# Reading substitutions in a minibinder against a helix-turn-helix protein

The target is a helix-turn-helix domain-containing protein from Actinomycetes.

Target sequence, possibly a single domain: MTTTSDHVELVNELVRVLETRILDPLEILLASDELLGPIRARLRVEAEVWAAQLLGPDRRRATLTAVRIIAVLFPGDGPFDPPASWWRTALGRAVARTAGHPAVAAVSYSTAGAMLGITRQGVADLIKRGKLDRHSDGGVTTSSIRDRLNRLESARGTARHDHR

Starting binder sequence: MYTEKQKKVIELLDKLAKGIVVSDKEEEELKKSPNFLQDYIRLVSKRFLKAFKKFVKDVKKLK

A model of the two together, with the target as the first chain:
């Protein structure tokens, strides 16, 4: 389920990231902001499209949008490895619900907590209750984190639909 | 460097991102690749960086 507030929050996050990771470096490299106006305007339009895709019902499209955004805005030669705080941003939440952690099969309990918006102890409790899966090599499987987030999102939509 | 299997997976992901329909068999083949999302991220990152550098160079020539 998506609210107008969720969409606006995600668009604002995407615009902020585009400013810091694309436009600011481009201004420095060109020693001018003269050409950036039209580019900025178009990227604001694209951010609206990306947010709609990330929050929309086509979950395959949402996942592919998430990983393309990561590829462009968080480039690197190594596996995608953001700080835990990133998972608590609007974009981080959207990525967690779509692609999950795209780089690894398992994450620490701490990272799992950040992705789920709960404490490390909360992660341990969910594992004990069979709501998350431990990986055989340690940690929490990223597939179970994604499935948990998707189930919680579906339950929110179903409950809201039922009350209307 | 990507193997031929990895290149096929990346091609399928590009089709899906563009909205091109892929067969059920192609989709099942995609699911068999254990790191396909990270591989796709790496490929698109390198493509973007190359394009970004070329764009900056080309714009500087216009000034």
């Amino acid at each position: 389920m998506t609210t107008t507030s969720d969409h606006v929050e995600l668009v604002n996050e995407l615009v902020r990231v585009l400013e810091t990771r694309i436009l600011d470096p481009l201004e420095i490299l060109l020693a001018s902001d003269e050409l950036l106006g039209p580019i900025r305007a178009r990227l604001r339009v694209e951010a609206e499209v990306w947010a709609a895709q990330l929050l929309g019902p086509d979950r395959r499209r949402a996942t592919l949008t998430a990983v393309r955004i990561i590829a462009v805005l968080f480039p690197g030669d190594g596996p995608f490895d953001p700080p835990a705080s990133w998972w608590r941003t609007a974009l981080g939440r959207a990525v967690a619900r779509t692609a999950g952690h795209p780089a690894v099969a398992a994450v620490s309990y701490s990272t799992a907590g950040a992705m789920l918006g709960i404490t490390r102890q909360g992660v341990a409790d969910l594992i004990k209750r069979g709501k998350l899966d431990r990986h055989s090599d340690g940690g929490v499987t990223t597939s179970s984190i994604r499935d948990r987030l998707n189930r919680l999102e579906s339950a929110r939509g179903t409950a809201r639909h039922d009350h209307r | 460097m990507y193997t031929e299997k990895q290149k096929k997976v990346i091609e399928l992901l590009d089709k899906l991102a563009k909205g091109i329909v892929v067969s059920d068999k192609e989709e099942e083949e995609l699911k068999k690749s254990p790191n396909f999302l990270q591989d796709y991220i790496r490929l698109v990152s390198k493509r973007f960086l190359k394009a970004f550098k070329k764009f900056v160079k080309d714009v500087k020539k216009l000034k």

All structures and outcomes here are computed predictions, and none is a laboratory measurement.

## 1. E27K/V56G

The mutant E27K/V56G is predicted to bind far more weakly than the starting sequence, which remains the parent. Binder Glu27, on helix 2, forms a salt bridge with target Arg60, and binder Val56, on helix 3, rests against target Leu29. Lysine probably repels the arginine, while glycine removes a side chain and tends to destabilize helices. The mutant cannot be placed reliably, so its own contacts are unknown.

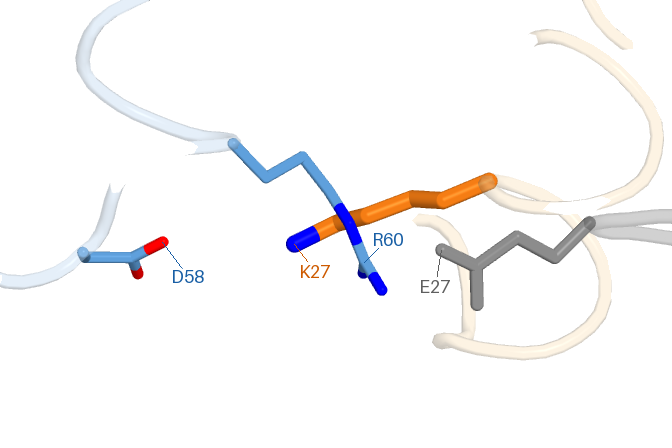
E27K overlaid on the parent's pose, with the old side chain gray, the new one orange, and target Asp58 and Arg60 blue. In every panel, a dashed line is a polar contact in that particular model; the discussion ignores those that don't recur across predictions.

## 2. A17S/K32E

With A17S/K32E, predicted binding is essentially unchanged, and the parent sequence stays. Binder Ala17, on helix 1, only grazes target Leu64 and Arg68, as does the similarly small serine. Binder position 32, on helix 2, makes no lasting contact with either charge, which may be why the reversal is tolerated.

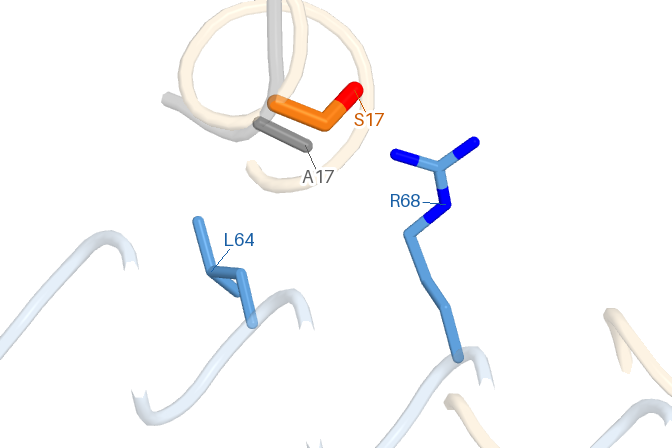
A17S beside target Leu64 and Arg68.

## 3. L16V/F48M

By the model, L16V/F48M is much less likely to bind, and it is dropped. In the parent, binder Leu16 on helix 1 lies against target Arg60 and Leu64, while binder Phe48 on helix 3 covers target Ile22 and Val72. No dependable arrangement emerges for the mutant. Both replacements are hydrophobic, so the loss may reflect valine's shorter reach or methionine's lack of a rigid ring.

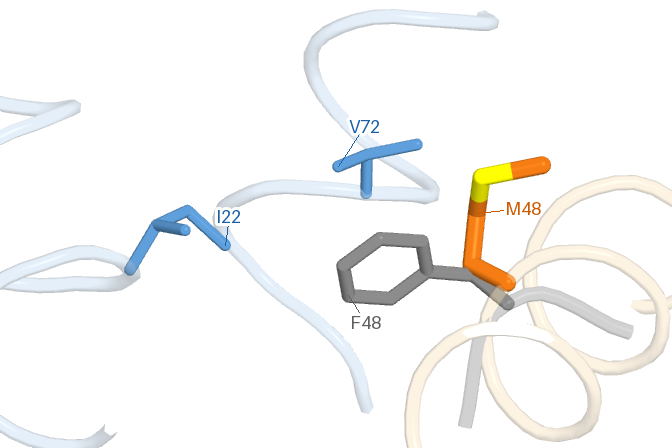
F48M superimposed on the parent's pose, with target Ile22 and Val72.

## 4. Q38R/F52K

Q38R/F52K is predicted to bind far more weakly and is not kept. On helix 3, binder Gln38 touches target Pro79 and Ala103 and hydrogen-bonds to the backbone of target Phe80. Binder Phe52 meets target Leu26 and Leu29. The new contacts are uncertain, but arginine may fit the target loops poorly, and lysine's charge would be costly to bury among leucines.

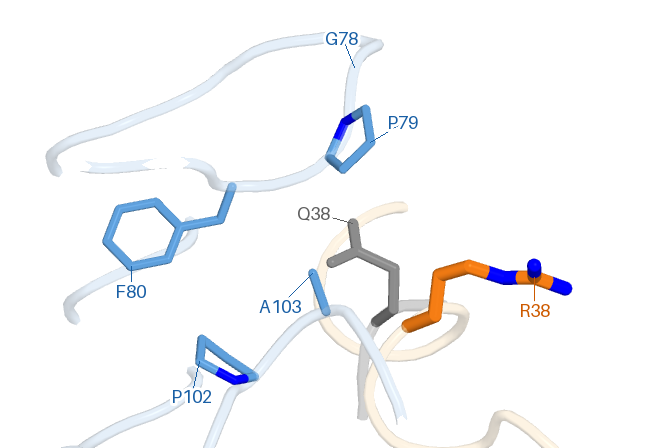
Q38R among target Gly78, Pro79, Phe80, Pro102 and Ala103.

## 5. N35H/F52D

N35H/F52D makes binding much less likely, by the model, and is discarded. Binder Asn35 lies in a loop without persistent target contact, whereas binder Phe52 sits on target Leu26 and Leu29. The mutant has no reliable placement. A short, charged aspartate facing leucines is the likelier cause, although histidine may contribute.

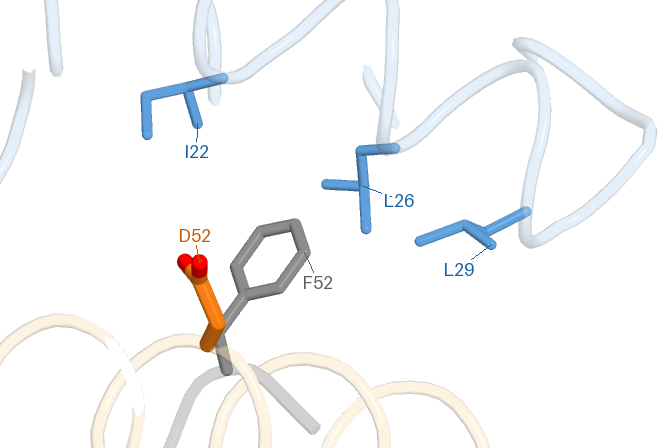
F52D laid over the parent's pose, near target Ile22, Leu26 and Leu29.

## 6. Q38L/V56F

The parent sequence is retained over Q38L/V56F, which is predicted to bind far more weakly. A leucine side chain cannot reproduce the hydrogen bond from binder Gln38 to the backbone of target Phe80. Phenylalanine may also crowd target Leu29, where binder Val56 fits. Without a trustworthy mutant complex, both explanations are tentative.

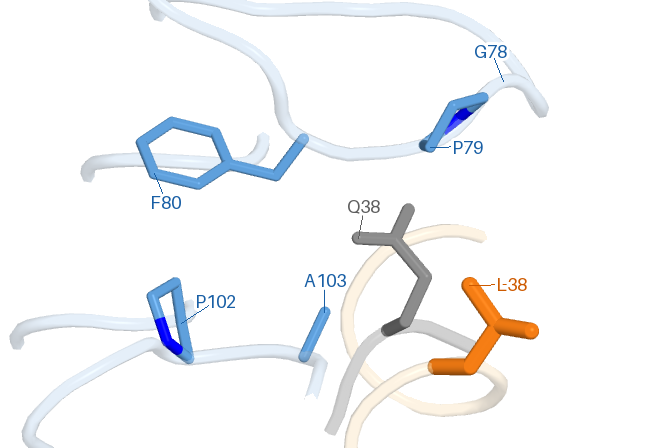
Q38L with target Gly78, Pro79, Phe80, Pro102 and Ala103.

## 7. L13Y/Q38L

The model finds L13Y/Q38L much less likely to bind, so neither substitution is kept. Binder Leu13, on helix 1, just brushes target Leu64, and where the larger tyrosine would settle is unresolved. Q38L has now fared badly with different partners. This suggests that the binder's glutamine amide matters beside target Phe80, though neither mutant isolates it.

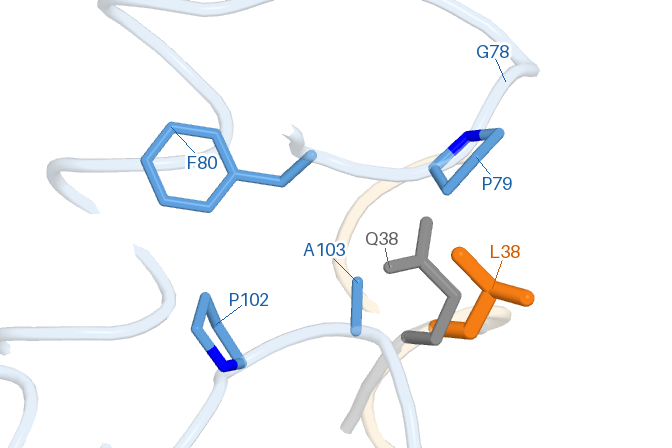
Q38L facing target Gly78, Pro79, Phe80, Pro102 and Ala103.

## 8. Q38M/F48V

Q38M/F48V is predicted to bind far more weakly and is set aside. Methionine approximates the length of binder Gln38 but lacks its amide for bonding to the target backbone. Valine probably cannot span target Ile22 and Val72 as binder Phe48 does. Either loss could explain why the mutant finds no convincing position.

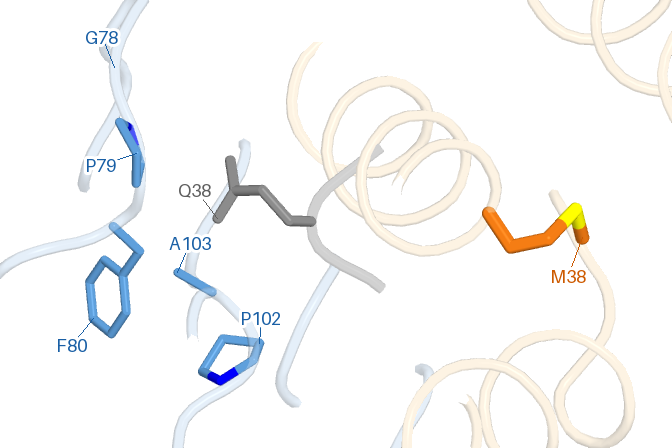
Q38M overlaid on the parent's pose, with target Gly78, Pro79, Phe80, Pro102 and Ala103.

## 9. I10L/K31E

I10L/K31E is predicted to bind more tightly and becomes the parent sequence. Neither binder position 10, on helix 1, nor 31, on helix 2, holds a steady target contact before or after. Elsewhere, binder Tyr40 stops packing against target Arg68 but keeps its hydrogen bond to it. The contacts do not explain the gain. A more negative helix 2 might suit the region around target Arg60, but the substitutions are not tested separately.

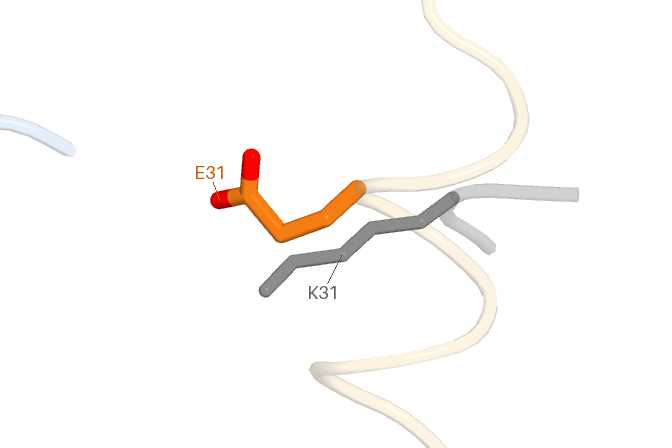
K31E, with no target residue near enough to draw.

## 10. A17Q/V21E

Compared with the new parent, A17Q/V21E is predicted to bind more weakly, and it is not adopted. Binder Ala17 now rests on target Arg68, and glutamine preserves that contact. Binder position 21, in a loop, has no regular partner on the target as valine or glutamate. The contacts leave this decline unexplained.

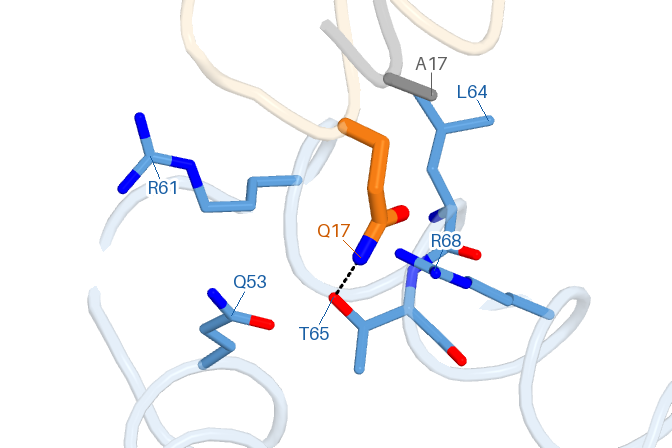
A17Q near target Gln53, Arg61, Leu64, Thr65 and Arg68.

## 11. E27F/V56Y

Binding is much less likely for E27F/V56Y, by the model, and the parent stands. Phenylalanine cannot replace the salt bridge between binder Glu27 and target Arg60, and tyrosine may be too bulky where binder Val56 meets target Leu29. The mutant's contacts are undetermined. Both smaller and larger residues at binder position 56 have accompanied large losses, always alongside another suspect substitution.

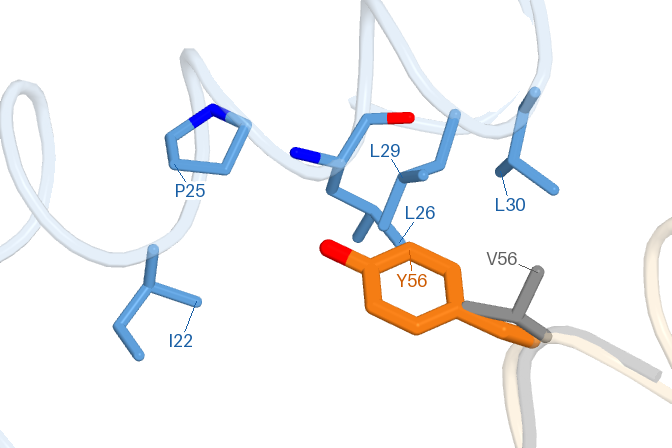
V56Y superimposed on the parent's pose, with target Ile22, Pro25, Leu26, Leu29 and Leu30.

## 12. Y40V/V44M

Y40V/V44M is predicted to bind far more weakly and is rejected. On helix 3, binder Tyr40 lies against target Val67 and hydrogen-bonds to target Arg68, while binder Val44 touches target Ala71. No clear binding mode remains. Valine lacks tyrosine's reach and hydroxyl, and the longer methionine may hold the binder and target helices apart.

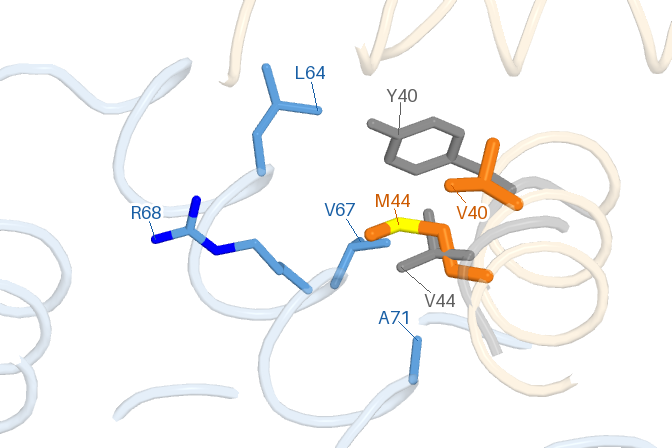
Y40V/V44M beside target Leu64, Val67, Arg68 and Ala71.

## 13. L37M/F55L

According to the model, L37M/F55L is much less likely to bind, leaving the parent in place. Toward opposite ends of helix 3, binder Leu37 contacts target Thr63 and Val67, and binder Phe55 contacts target Leu26. The mutant cannot be positioned with confidence even though both sites stay nonpolar, which suggests that shape matters at one or both.

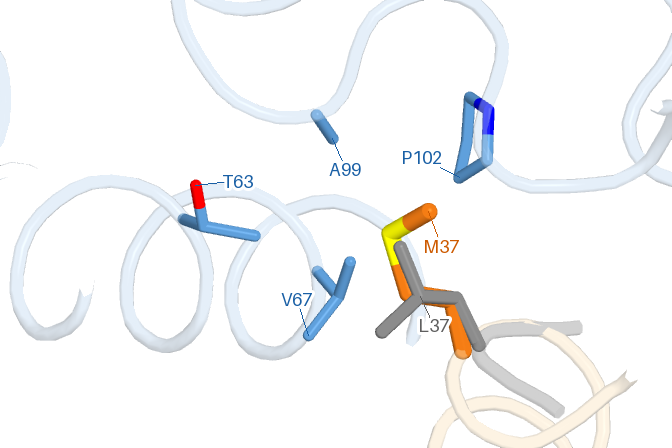
L37M with target Thr63, Val67, Ala99 and Pro102.

## 14. S45F/F48W

The mutant S45F/F48W is predicted to bind far more weakly and is dropped. Binder Ser45, on helix 3, hydrogen-bonds to the backbone of target Ala71, close to where binder Phe48 meets target Ile22 and Val72. Phenylalanine removes the serine hydroxyl, and both substitutions add bulk. Crowding is plausible, although the mutant complex is too uncertain to show it.

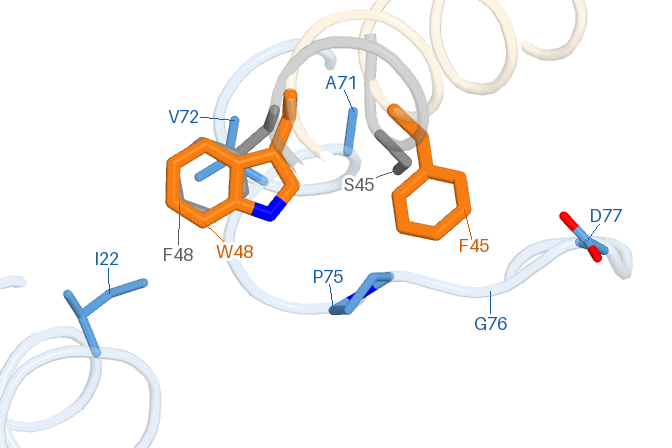
S45F/F48W near target Ile22, Ala71, Val72, Pro75, Gly76 and Asp77.

## 15. P34E/Q38E

P34E/Q38E is less likely to bind, by the model, and is not carried forward. Binder loop position 34 makes no sustained contact in either form. Binder Glu38 still touches target Pro79 but loses glutamine's contact with target Ala103 and its hydrogen bond to target Phe80. Glutamate has glutamine's shape without its donor group, so it may be a poorer partner for the backbone here.

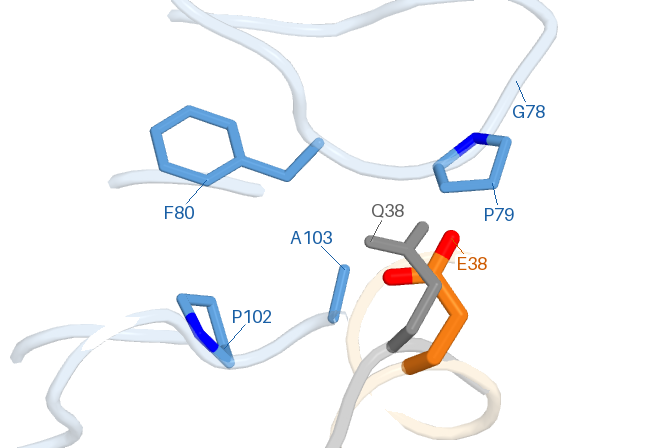
Q38E among target Gly78, Pro79, Phe80, Pro102 and Ala103.

## 16. E27R/V59R

With E27R/V59R, the binder is predicted to bind far more weakly, so the parent is kept. Binder Glu27 pairs with target Arg60, and binder Val59, late in helix 3, nestles against target Leu30 and Leu35. The new contacts cannot be assigned, but one arginine would presumably face a like charge and the other a hydrophobic patch.

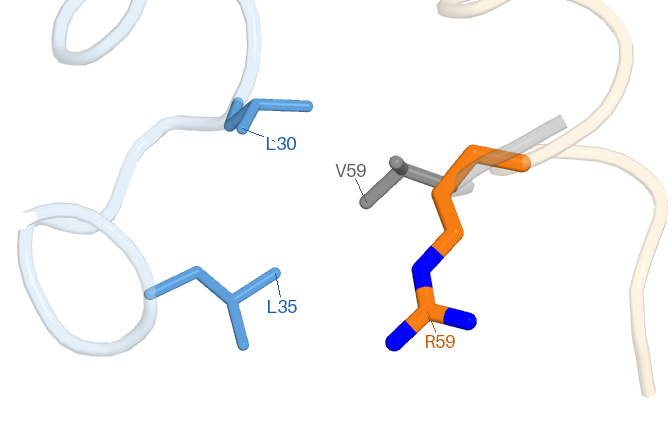
V59R laid over the parent's pose, with target Leu30 and Leu35.

## 17. L12Q/V21E

L12Q/V21E is predicted to bind far more tightly and becomes the parent sequence. Neither binder position 12, on helix 1, nor loop position 21 contacts the target consistently, before or after. The changes appear elsewhere: binder Tyr2 and Gln6 now meet target Pro38, and binder Val9 meets target Leu35. Meanwhile binder Leu16 leaves target Arg60, and binder Phe52 leaves target Leu29.

This pattern suggests that helix 1 settles into a new position, perhaps because a polar residue at 12 changes which face it buries. V21E also appears in mutant 10, which declines, so its presence does not ensure a gain. Whether L12Q would suffice alone is unknown.

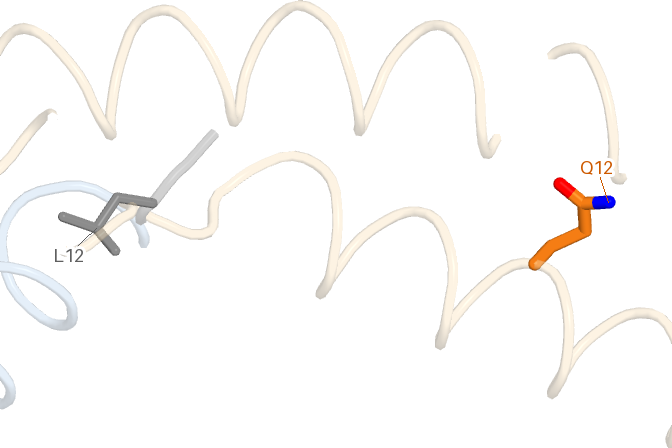
L12Q with the old binder overlaid on the new pose and no target residue close enough to draw.

## 18. K5F/D14Q

By the model, K5F/D14Q is about as likely to bind as the parent sequence, which is retained. On helix 1, binder Lys5 touches target Leu35, and phenylalanine reaches target Glu34 as well. Binder Asp14 forms a salt bridge with target Arg42, which glutamine only skims. Binder Phe52 also regains target Leu29, while binder Phe55 loses target Ile39. These gains and losses may cancel.

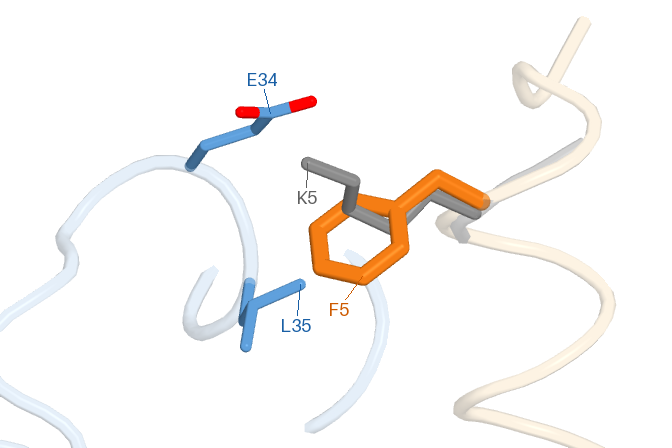
K5F beside target Glu34 and Leu35.

## 19. Y2V/F48K

Y2V/F48K is predicted to bind far more weakly and is discarded. Near the binder's N-terminus, valine loses the contact of Tyr2 with target Pro38. Binder Lys48 still touches target Val72 and adds a hydrogen bond to its backbone, but gives up the ring's contact with target Ile22. Binder Gln38, Ser45 and Phe55 also lose packing against target Ala103, Ala71 and Ile39, respectively. The new hydrogen bond apparently cannot offset this wider loosening.

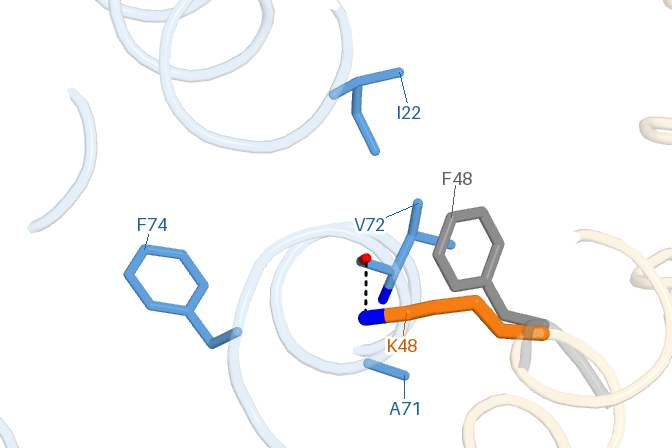
F48K with target Ile22, Ala71, Val72 and Phe74.

## The final design and what the target wants

The best design is mutant 17, which carries I10L/L12Q/V21E/K31E and is predicted to bind far more tightly than the start, with a confidently modelled interface.

Final sequence: MYTEKQKKVLEQLDKLAKGIEVSDKEEEELEKSPNFLQDYIRLVSKRFLKAFKKFVKDVKKLK

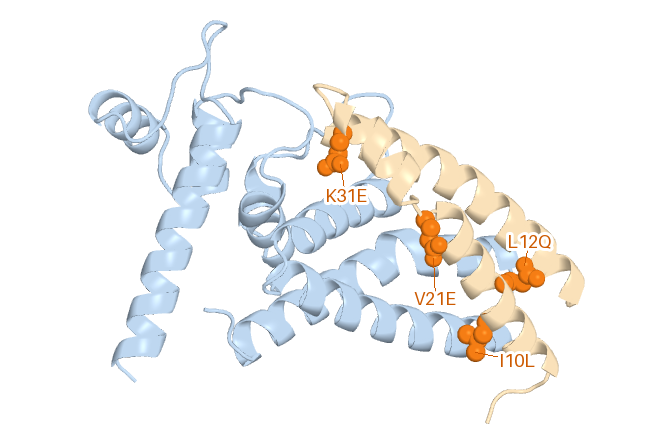
The final complex, with the target pale blue, the binder pale orange, and side chains that differ from the start as orange spheres.

The predictions favor a binder whose helix 3 presents a closely fitted, largely hydrophobic face. Binder Leu37, Tyr40, Ile41 and Val44 cover the target helix around Val67 and Ala71. The rings of binder Phe48, Phe52 and Phe55 cover target Ile22, Val72, Leu26 and Ile39, and the compact binder Val56 and Val59 meet target Leu29 and Leu30.

Polar groups are favored at particular points. Binder Tyr40 hydrogen-bonds to target Arg68, and the small binder Ser45 to the backbone of target Ala71. Glutamine remains preferred at binder position 38, beside target Pro79 and Ala103, although its earlier hydrogen bond is absent from the final complex. Acidic residues suit the target's arginines, with binder Glu27 and Glu31 both pairing with target Arg60 in the final complex. Binder Asp14 pairs with target Arg42, though that bridge appears dispensable alongside K5F.

The predictions also favor bringing binder Tyr2 and helix 1, including Gln6, Val9, Leu10 and Leu13, against the target stretch from Glu34 to Arg42. They disfavor mutants that put charge on the hydrophobic face, resize its side chains or remove the acid at binder position 27. Because the substitutions come in pairs, these individual preferences are inferences. Every retained substitution falls at a position with no steady target contact at the time, so the predictions favor preserving helix 3 and adjusting the residues around it.